The target is the bacterial protein ATPase P.

Target sequence: MICIDIPGREELRIDRLALDFNGTIAADGVLAEGVAERIALLSDLVDVIVLTADTYGSASAACEGLPLRLLTFPSDSAGLSKEEIVRSLGGGVCCVGNGYNDIGMFDLAALRIAVLGEEGTCAALLGHADVLVPGPCEALDLLLRPSRLRATLRA

Starting nanobody binder, numbered sequentially along the chain: QVQLVESGGGLVQAGGSLRLSCAASGSSFIFDLMGWYRQAPGKQREVVATSNSAGRTHYADSVKGRFTISRDNDKNTVDLQMNNLKPEDTADYYCRALYLGDDGGAYAYWGQGTQVTVSS

Predicted starting complex, target first:
């Protein structure tokens, strides 16, 4: 669990990190440089969960050997949403994403980080985010270096 | 083959109560999430209430204080007690279940629905 005291807000208690794959931590099926190292460090502090609608093979290959749980959404999953997954997990969840389909899970999250990615960022998502960062490493660094998050969100 | 079967729908006067029940069959595992959704004519399907396997619940704002979700993990059932019903609660009510498999797959299922009609 990561606990972050932010003046003017209730203390953040983060048990789980939910990461969108495509357009957030990966581009064209490949993890951004520096992401794997940060996931390894964060896995000692929180449960790391990667969410993807991609075929199991591409995301599985990119995440192989990493201390995380990869959840895939097969095409026959009856319209399963990231929001429903976050509802099932419980606890304090930090969500990291870039897309329109991240809005529902952001609304349930304890901390909501939008990534300005190479593949673009849904503008509507920004109204549901706590923080916007220029890349996935910067998103993960907010949790690894909580003084950055505190300075950004403090009243 | 997972099947979700709803029961308990019907016609009720405003201010009345109904209890919906959903039983899951064709599975030996505990669902990570079970819940109730509804769809009124001409509207999109919306969440009403959910319960995860640890008993954490969420309710739509429109039903808080009137509806109570409960589940029995041993029987794979989820119930919705609906009190102080209003005409705007009129809809088809659907059972929903979610399973996060150890294979990394996330699976979701719908029931066939049960009609609730609340007359004024």
């Amino acid at each position: 669990m990561i606990c972050i005291d932010i003046p003017g807000r209730e203390e953040l208690r983060i048990d789980r990190l939910a990461l969108d794959f495509n357009g957030t931590i990966a581009a064209d099926g490949v993890l951004a440089e520096g992401v794997a190292e940060r996931i390894a460090l964060l896995s000692d502090l929180v449960d790391v969960i990667v969410l993807t609608a991609d075929t199991y093979g591409s995301a599985s290959a990119a995440c192989e050997g990493l201390p995380l749980r990869l959840l895939t959404f097969p095409s026959d999953s009856a319209g399963l949403s990231k929001e429903e997954i976050v509802r099932s997990l419980g606890g304090g969840v930090c969500c990291v994403g870039n897309g329109y389909n991240d809005i529902g899970m952001f609304d349930l999250a304890a901390l909501r980080i939008a990534v300005l990615g190479e593949e673009g960022t849904c503008a509507a998502l920004l109204g549901h985010a706590d923080v916007l960062v220029p890349g996935p490493c910067e998103a993960l660094d907010l949790l690894l270096r909580p003084s950055r998050l505190r300075a950004t969100l403090r009243a | 083959q997972v099947q979700l079967v709803e029961s308990g729908g019907g016609l009720v006067q405003a201010g009345g109560s109904l209890r919906l029940s959903c039983a899951a069959s064709g599975s030996s595992f505990i669902f990570d999430l079970m819940g109730w959704y509804r769809q009124a004519p001409g509207k999109q399907r919306e969440v009403v209430a959910t319960s995860n396997s640890a008993g954490r619940t969420h309710y739509a704002d429109s039903v808080k204080g009137r509806f109570t979700i409960s589940r029995d993990n041993d029987k794979n059932t989820v119930d919705l007690q609906m009190n102080n019903l209003k005409p705007e609660d009129t809809a088809d009510y659907y059972c929903r279940a979610l399973y996060l498999g150890d294979d990394g797959g996330a699976y979701a299922y719908w029931g066939q629905g049960t009609q609730v009609t609340v007359s004024s």

All structures and effects on binding described here are computed, not measured.

The first mutant makes the swap Gly105Tyr in the binder's CDR3, where the glycine only grazes target Thr72. The thing to know about Gly105Tyr is that it is predicted to strengthen the interaction. The tyrosine rests against Thr72, probably covering strand surface that glycine leaves bare. This mutant becomes the template, the best design so far and the one on which further swaps are made.

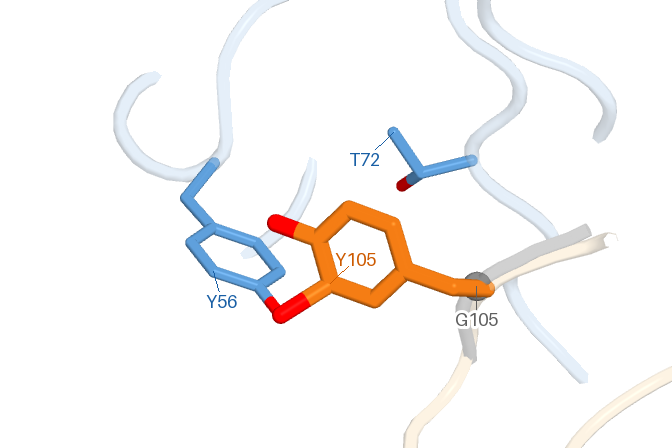
Gly105Tyr with target Tyr56 and Thr72, showing the old residue in gray, the new side chain in orange and the target's residues in blue. In every panel, a dashed line is a polar contact in that particular model; the discussion ignores those that don't recur across predictions.

His58Leu replaces a CDR2 histidine that lightly touches target Arg87. In silico, the swap should raise affinity. The leucine itself only brushes target Arg87 and Leu108, but other binder residues gain contacts: Val47 packs against Arg87, Thr50 hydrogen-bonds to it, and the Gly101 backbone bonds to target Arg69. The benefit may therefore come from better seating of the whole interface. Leu58 joins the template.

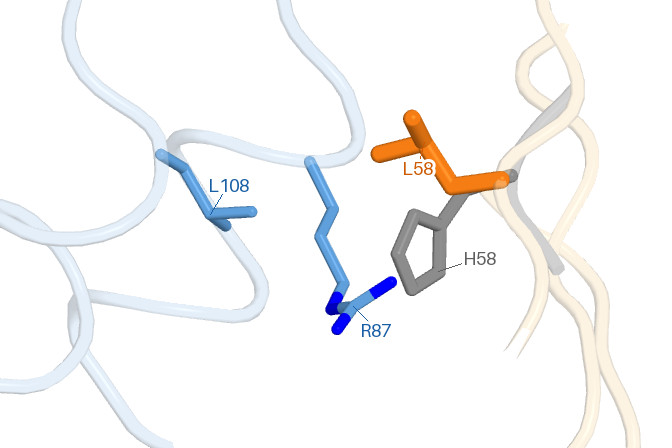
His58Leu beside target Arg87 and Leu108.

Asn52Leu changes a CDR2 asparagine that lies against Ser88, on a target helix. The Asn52Leu form of the binder is predicted to grip the target far less tightly than the template does. Leucine still meets Ser88, and binder Ala106 gains contact with target Ile85, but the hydrogen bond from binder Thr50 to target Arg87 is lost. This spot probably needs a polar amide, which a hydrocarbon of similar size cannot replace.

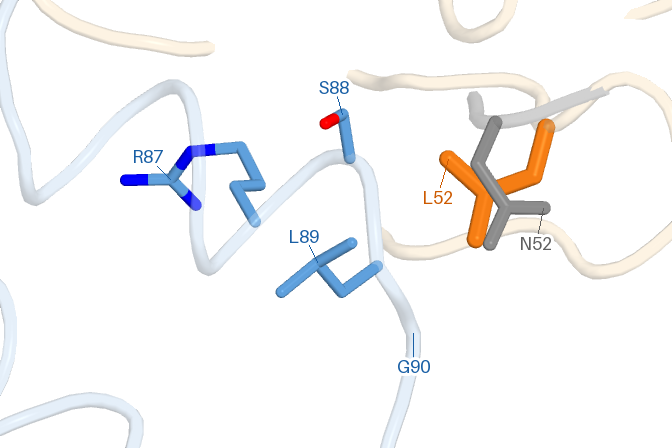
Asn52Leu with target Arg87, Ser88, Leu89 and Gly90.

Gly104Phe alters a CDR3 glycine whose backbone hydrogen-bonds to that of target Thr72. Judged against the template, this mutant's modelled hold on the target is much looser. The backbone bond survives and the ring adds packing against Thr72, so the contacts do not explain the loss. The loop may need a backbone shape that glycine adopts more easily.

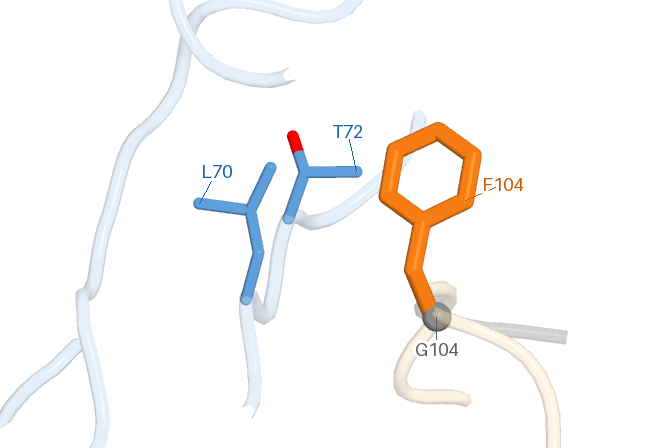
Gly104Phe next to target Leu70 and Thr72.

Thr50Ser removes a methyl group from the CDR2 threonine that hydrogen-bonds to target Arg87. Where this swap is made, predicted affinity slips. Serine touches Arg87 but no longer bonds to it, despite keeping a hydroxyl. Threonine's branch may help hold that hydroxyl in position and fill the space beside the arginine.

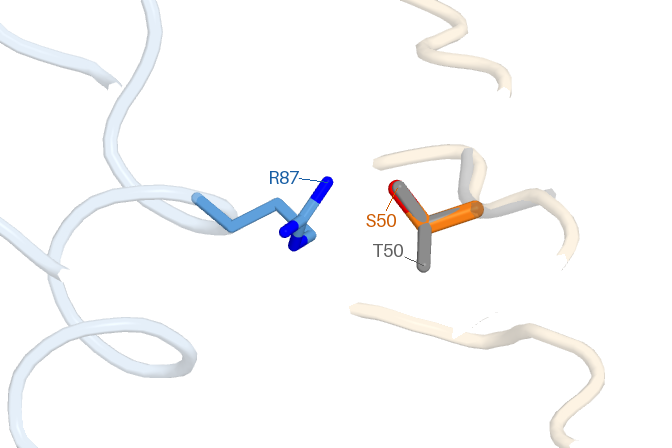
Thr50Ser and target Arg87.

Ala106Leu enlarges a CDR3 residue that pairs, backbone to backbone, with target Thr72. In terms of predicted binding, the swap leaves the binder roughly on par with the template. The pairing persists and leucine reaches target Phe73 and Ser81. However, binder Leu98 and Ala108 lose their packing against target Leu80, and binder Arg96 loses its bond to the backbone of target Ala78. Gains and losses seem to cancel, and the template keeps alanine.

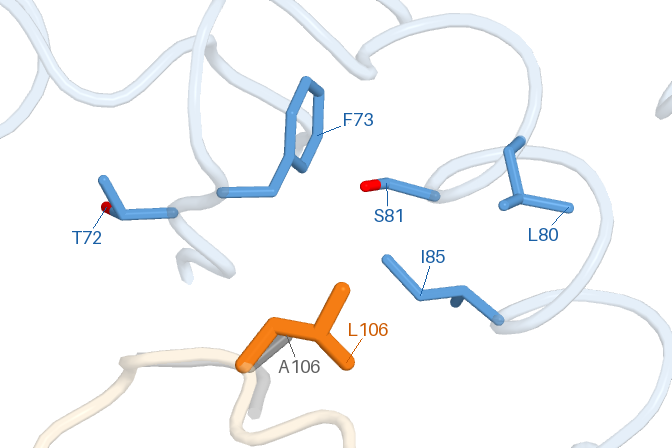
Ala106Leu among target Thr72, Phe73, Leu80, Ser81 and Ile85.

Leu100Phe replaces a CDR3 leucine that sits against target Leu71 and bonds through its backbone to target Arg69. The point to take from Leu100Phe is that it is expected to weaken the interaction. The ring contacts target Arg69, Leu71, Ile85 and Ser88, and binder Leu58 settles onto target Arg87, but the backbone bond at position 100 disappears. The extra bulk plausibly pushes the loop out of line with the target strand.

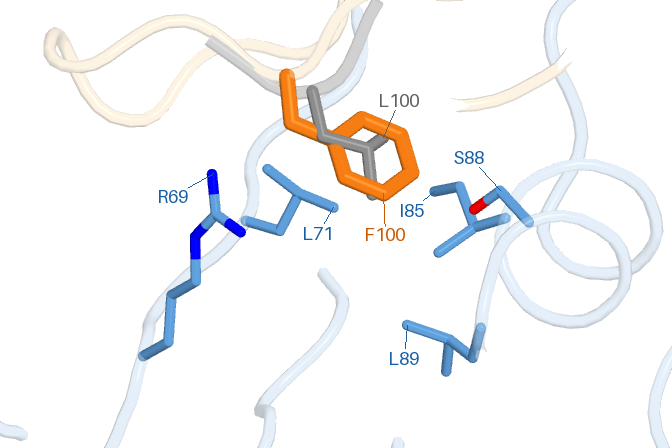
Leu100Phe with target Arg69, Leu71, Ile85, Ser88 and Leu89.

Leu33Tyr falls in CDR1, where leucine leans on target Arg87 and Ser88. By computation, it should lower affinity sharply. Tyrosine touches the same residues, while binder Thr50 loses its hydrogen bond to Arg87. The longer, rigid side chain may be a poor fit against the helix.

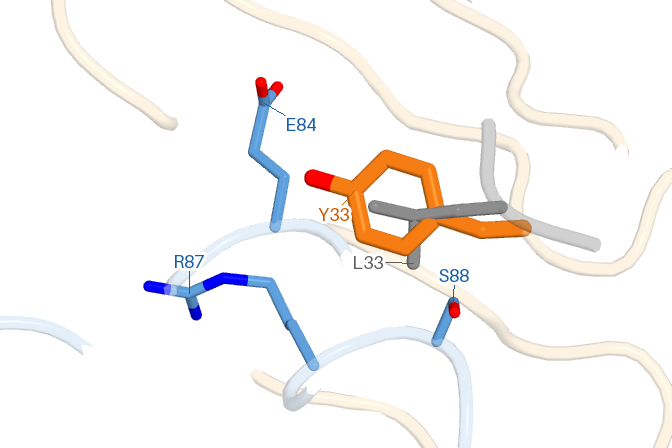
Leu33Tyr facing target Glu84, Arg87 and Ser88.

Arg56Phe exchanges a CDR2 arginine that hydrogen-bonds to the backbone of target Leu89. The Arg56Phe form is predicted to grip the target more tightly. In place of that bond, the ring lies on target Gly90 and Gly91, and binder Leu58 now packs against target Arg87. Glycines leave their backbone exposed, which likely gives a flat aromatic ring a good resting surface. Phe56 is carried forward in the template.

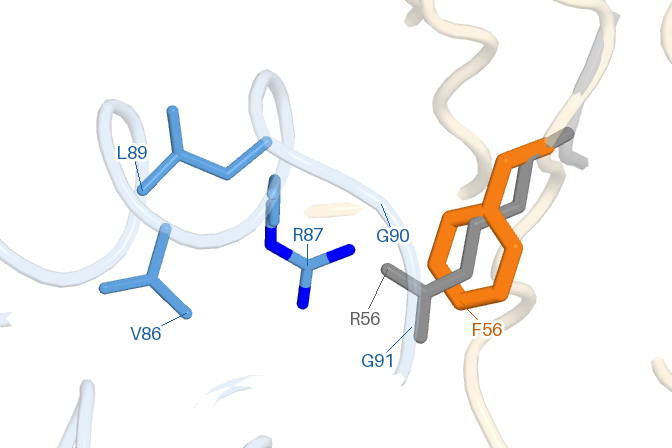
Arg56Phe with target Val86, Arg87, Leu89, Gly90 and Gly91.

Leu98Ile shifts the branch point of a CDR3 side chain that contacts target Leu80 and Glu84. Set against the template, the computed hold is neither firmer nor looser. Isoleucine keeps those contacts, and binder Leu100 gains one with target Ser88. Binder Tyr105 gives up target Tyr56 and Pro74, which it touches in the current template. Either aliphatic shape seems to serve, and Leu98 stays.

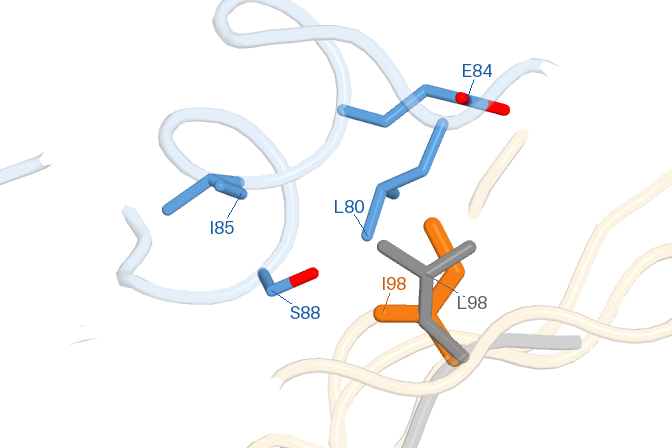
Leu98Ile near target Leu80, Glu84, Ile85 and Ser88.

Ala108Ser adds a hydroxyl to a CDR3 alanine that rests on target Leu80. With this swap, expected affinity drops. Serine finds no lasting contact with the target, and binder Thr50 and Leu58 lose their hold on target Arg87, although binder Arg96 gains packing against target Glu84. A polar group is probably a poorer partner for Leu80 than a plain methyl.

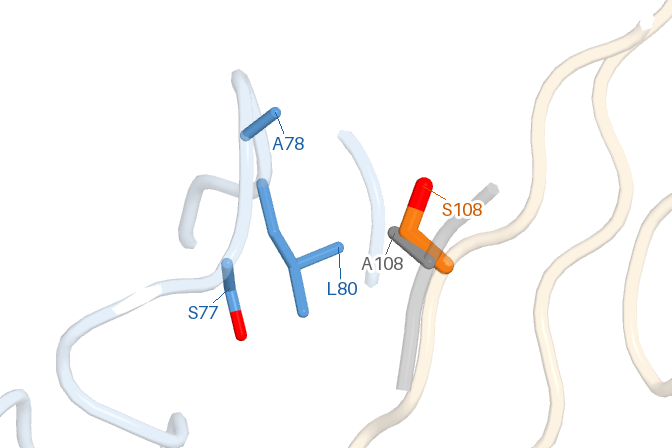
Ala108Ser with target Ser77, Ala78 and Leu80.

Thr50Asp puts a negative charge where the CDR2 threonine now both packs against and hydrogen-bonds to target Arg87. For binding the target, the prediction makes this mutant inferior to the template. Aspartate keeps the packing and forms a salt bridge with Arg87, and binder Tyr37 also bonds to that arginine, but binder Val47 loses contact with it. The ion pair may not repay the cost of stripping water from a carboxylate.

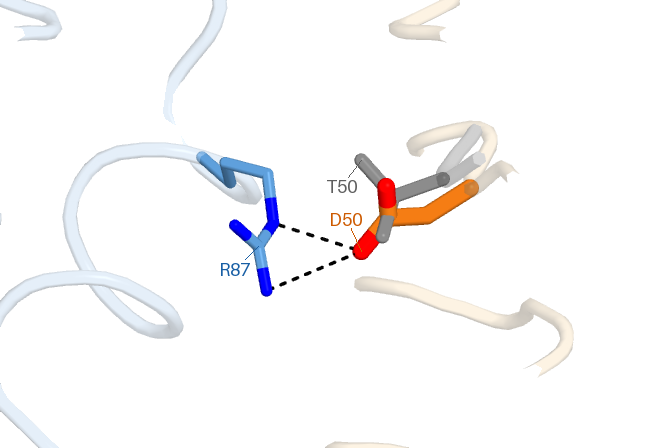
Thr50Asp and target Arg87.

Leu33Ile returns to the CDR1 leucine lying on target Arg87 and Ser88. What matters about Leu33Ile is that it weakens the modelled interaction. Isoleucine keeps those contacts, but binder Thr50 loses its bond to Arg87 and binder Tyr105 leaves target Tyr56. Together with the tyrosine mutant at this position, this suggests that leucine's particular shape counts, beyond its hydrophobicity.

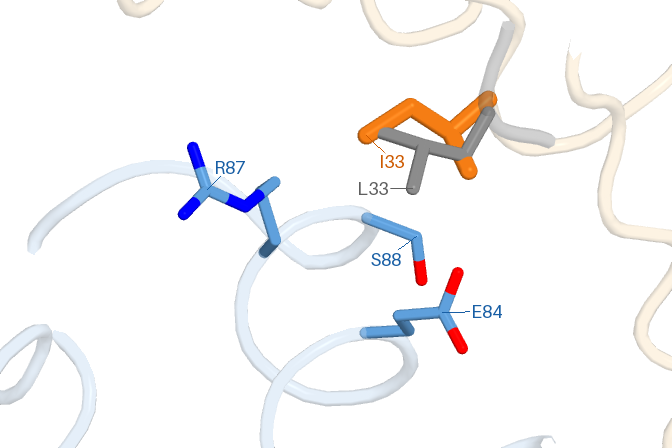
Leu33Ile beside target Glu84, Arg87 and Ser88.

Asn52Gly removes a CDR2 side chain that, in the current template, packs against target Ser88 and hydrogen-bonds to its backbone. In silico, the swap should greatly lower affinity. Glycine makes no stable contact, and the bond from binder Thr50 to target Arg87 goes too. Since leucine also fares badly here, the amide's ability to hydrogen-bond is the likely requirement.

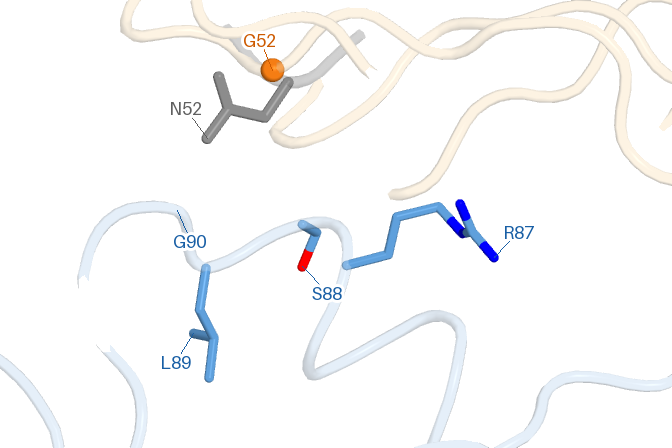
Asn52Gly with target Arg87, Ser88, Leu89 and Gly90.

Arg96Ala truncates a CDR3 arginine that forms a salt bridge with target Glu84 and bonds to the backbone of target Ala78. The Arg96Ala form is predicted to grip the target about as tightly as the template. Alanine has no persistent contact, and binder Thr50 loses its bond to target Arg87, so the contacts do not account for the result. Perhaps the arginine's bonds only offset its desolvation. Losing the Thr50 bond is also unlikely to be the whole explanation in other mutants. Arg96 is retained.

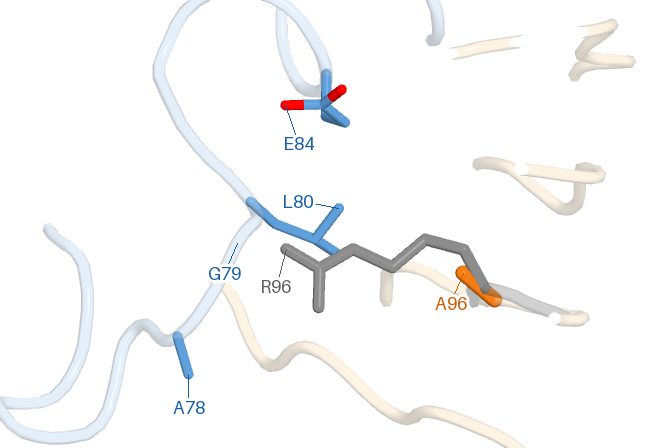
Arg96Ala with target Ala78, Gly79, Leu80 and Glu84.

Leu58Ile alters the CDR2 leucine that packs against target Arg87. Compared with the template, its predicted hold is essentially unchanged. Isoleucine keeps that contact and adds target Leu108, apparently to little effect, so the template keeps leucine.

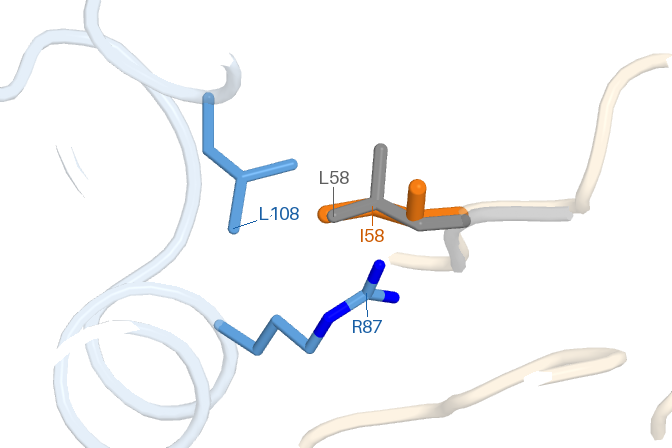
Leu58Ile beside target Arg87 and Leu108.

The best design overall combines Arg56Phe, His58Leu and Gly105Tyr. It is predicted to bind far better than the starting nanobody, and its interface is modelled with confidence.

Final sequence: QVQLVESGGGLVQAGGSLRLSCAASGSSFIFDLMGWYRQAPGKQREVVATSNSAGFTLYADSVKGRFTISRDNDKNTVDLQMNNLKPEDTADYYCRALYLGDDGYAYAYWGQGTQVTVSS

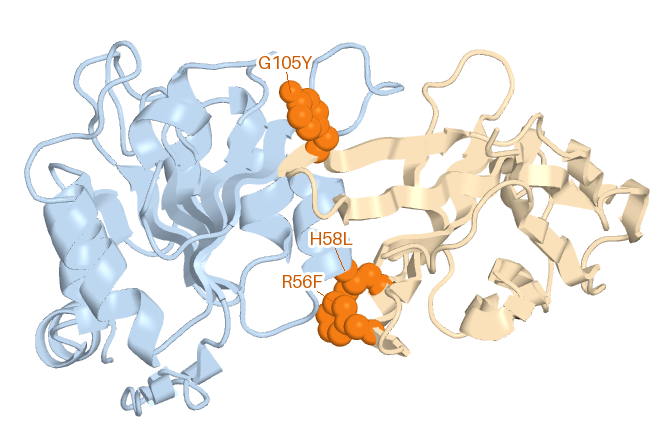
The whole final complex, with the target in pale blue, the binder in pale orange and the side chains from Arg56Phe, His58Leu and Gly105Tyr as orange spheres.

The predictions favor a binder that engages both the target strand from Arg69 to Thr72 and the helix bearing Glu84, Arg87 and Ser88. Binder Leu100, Gly101, Gly104 and Ala106 hold the strand through backbone hydrogen bonds. Against the helix, the preferred binder residues are leucine at 33, threonine at 50 and asparagine at 52, while a small nonpolar residue at 108 suits target Leu80. Framework Tyr37 and Trp110 bond to target Glu84 and the Ala78 backbone respectively, though their importance is untested.

Predicted gains come from aromatic rings at binder position 56, over target Gly90 and Gly91, and at 105, over target Tyr56, Thr72 and Pro74, along with an aliphatic side chain at binder position 58. The binder tolerates isoleucine at 58 or 98, alanine at 96 and leucine at 106. The predictions argue most strongly against replacing Asn52 or placing a large ring at 33 or 104. They also disfavor isoleucine at 33, phenylalanine at 100, serine at 108, and serine or aspartate at 50, even where the swap adds packing or a salt bridge.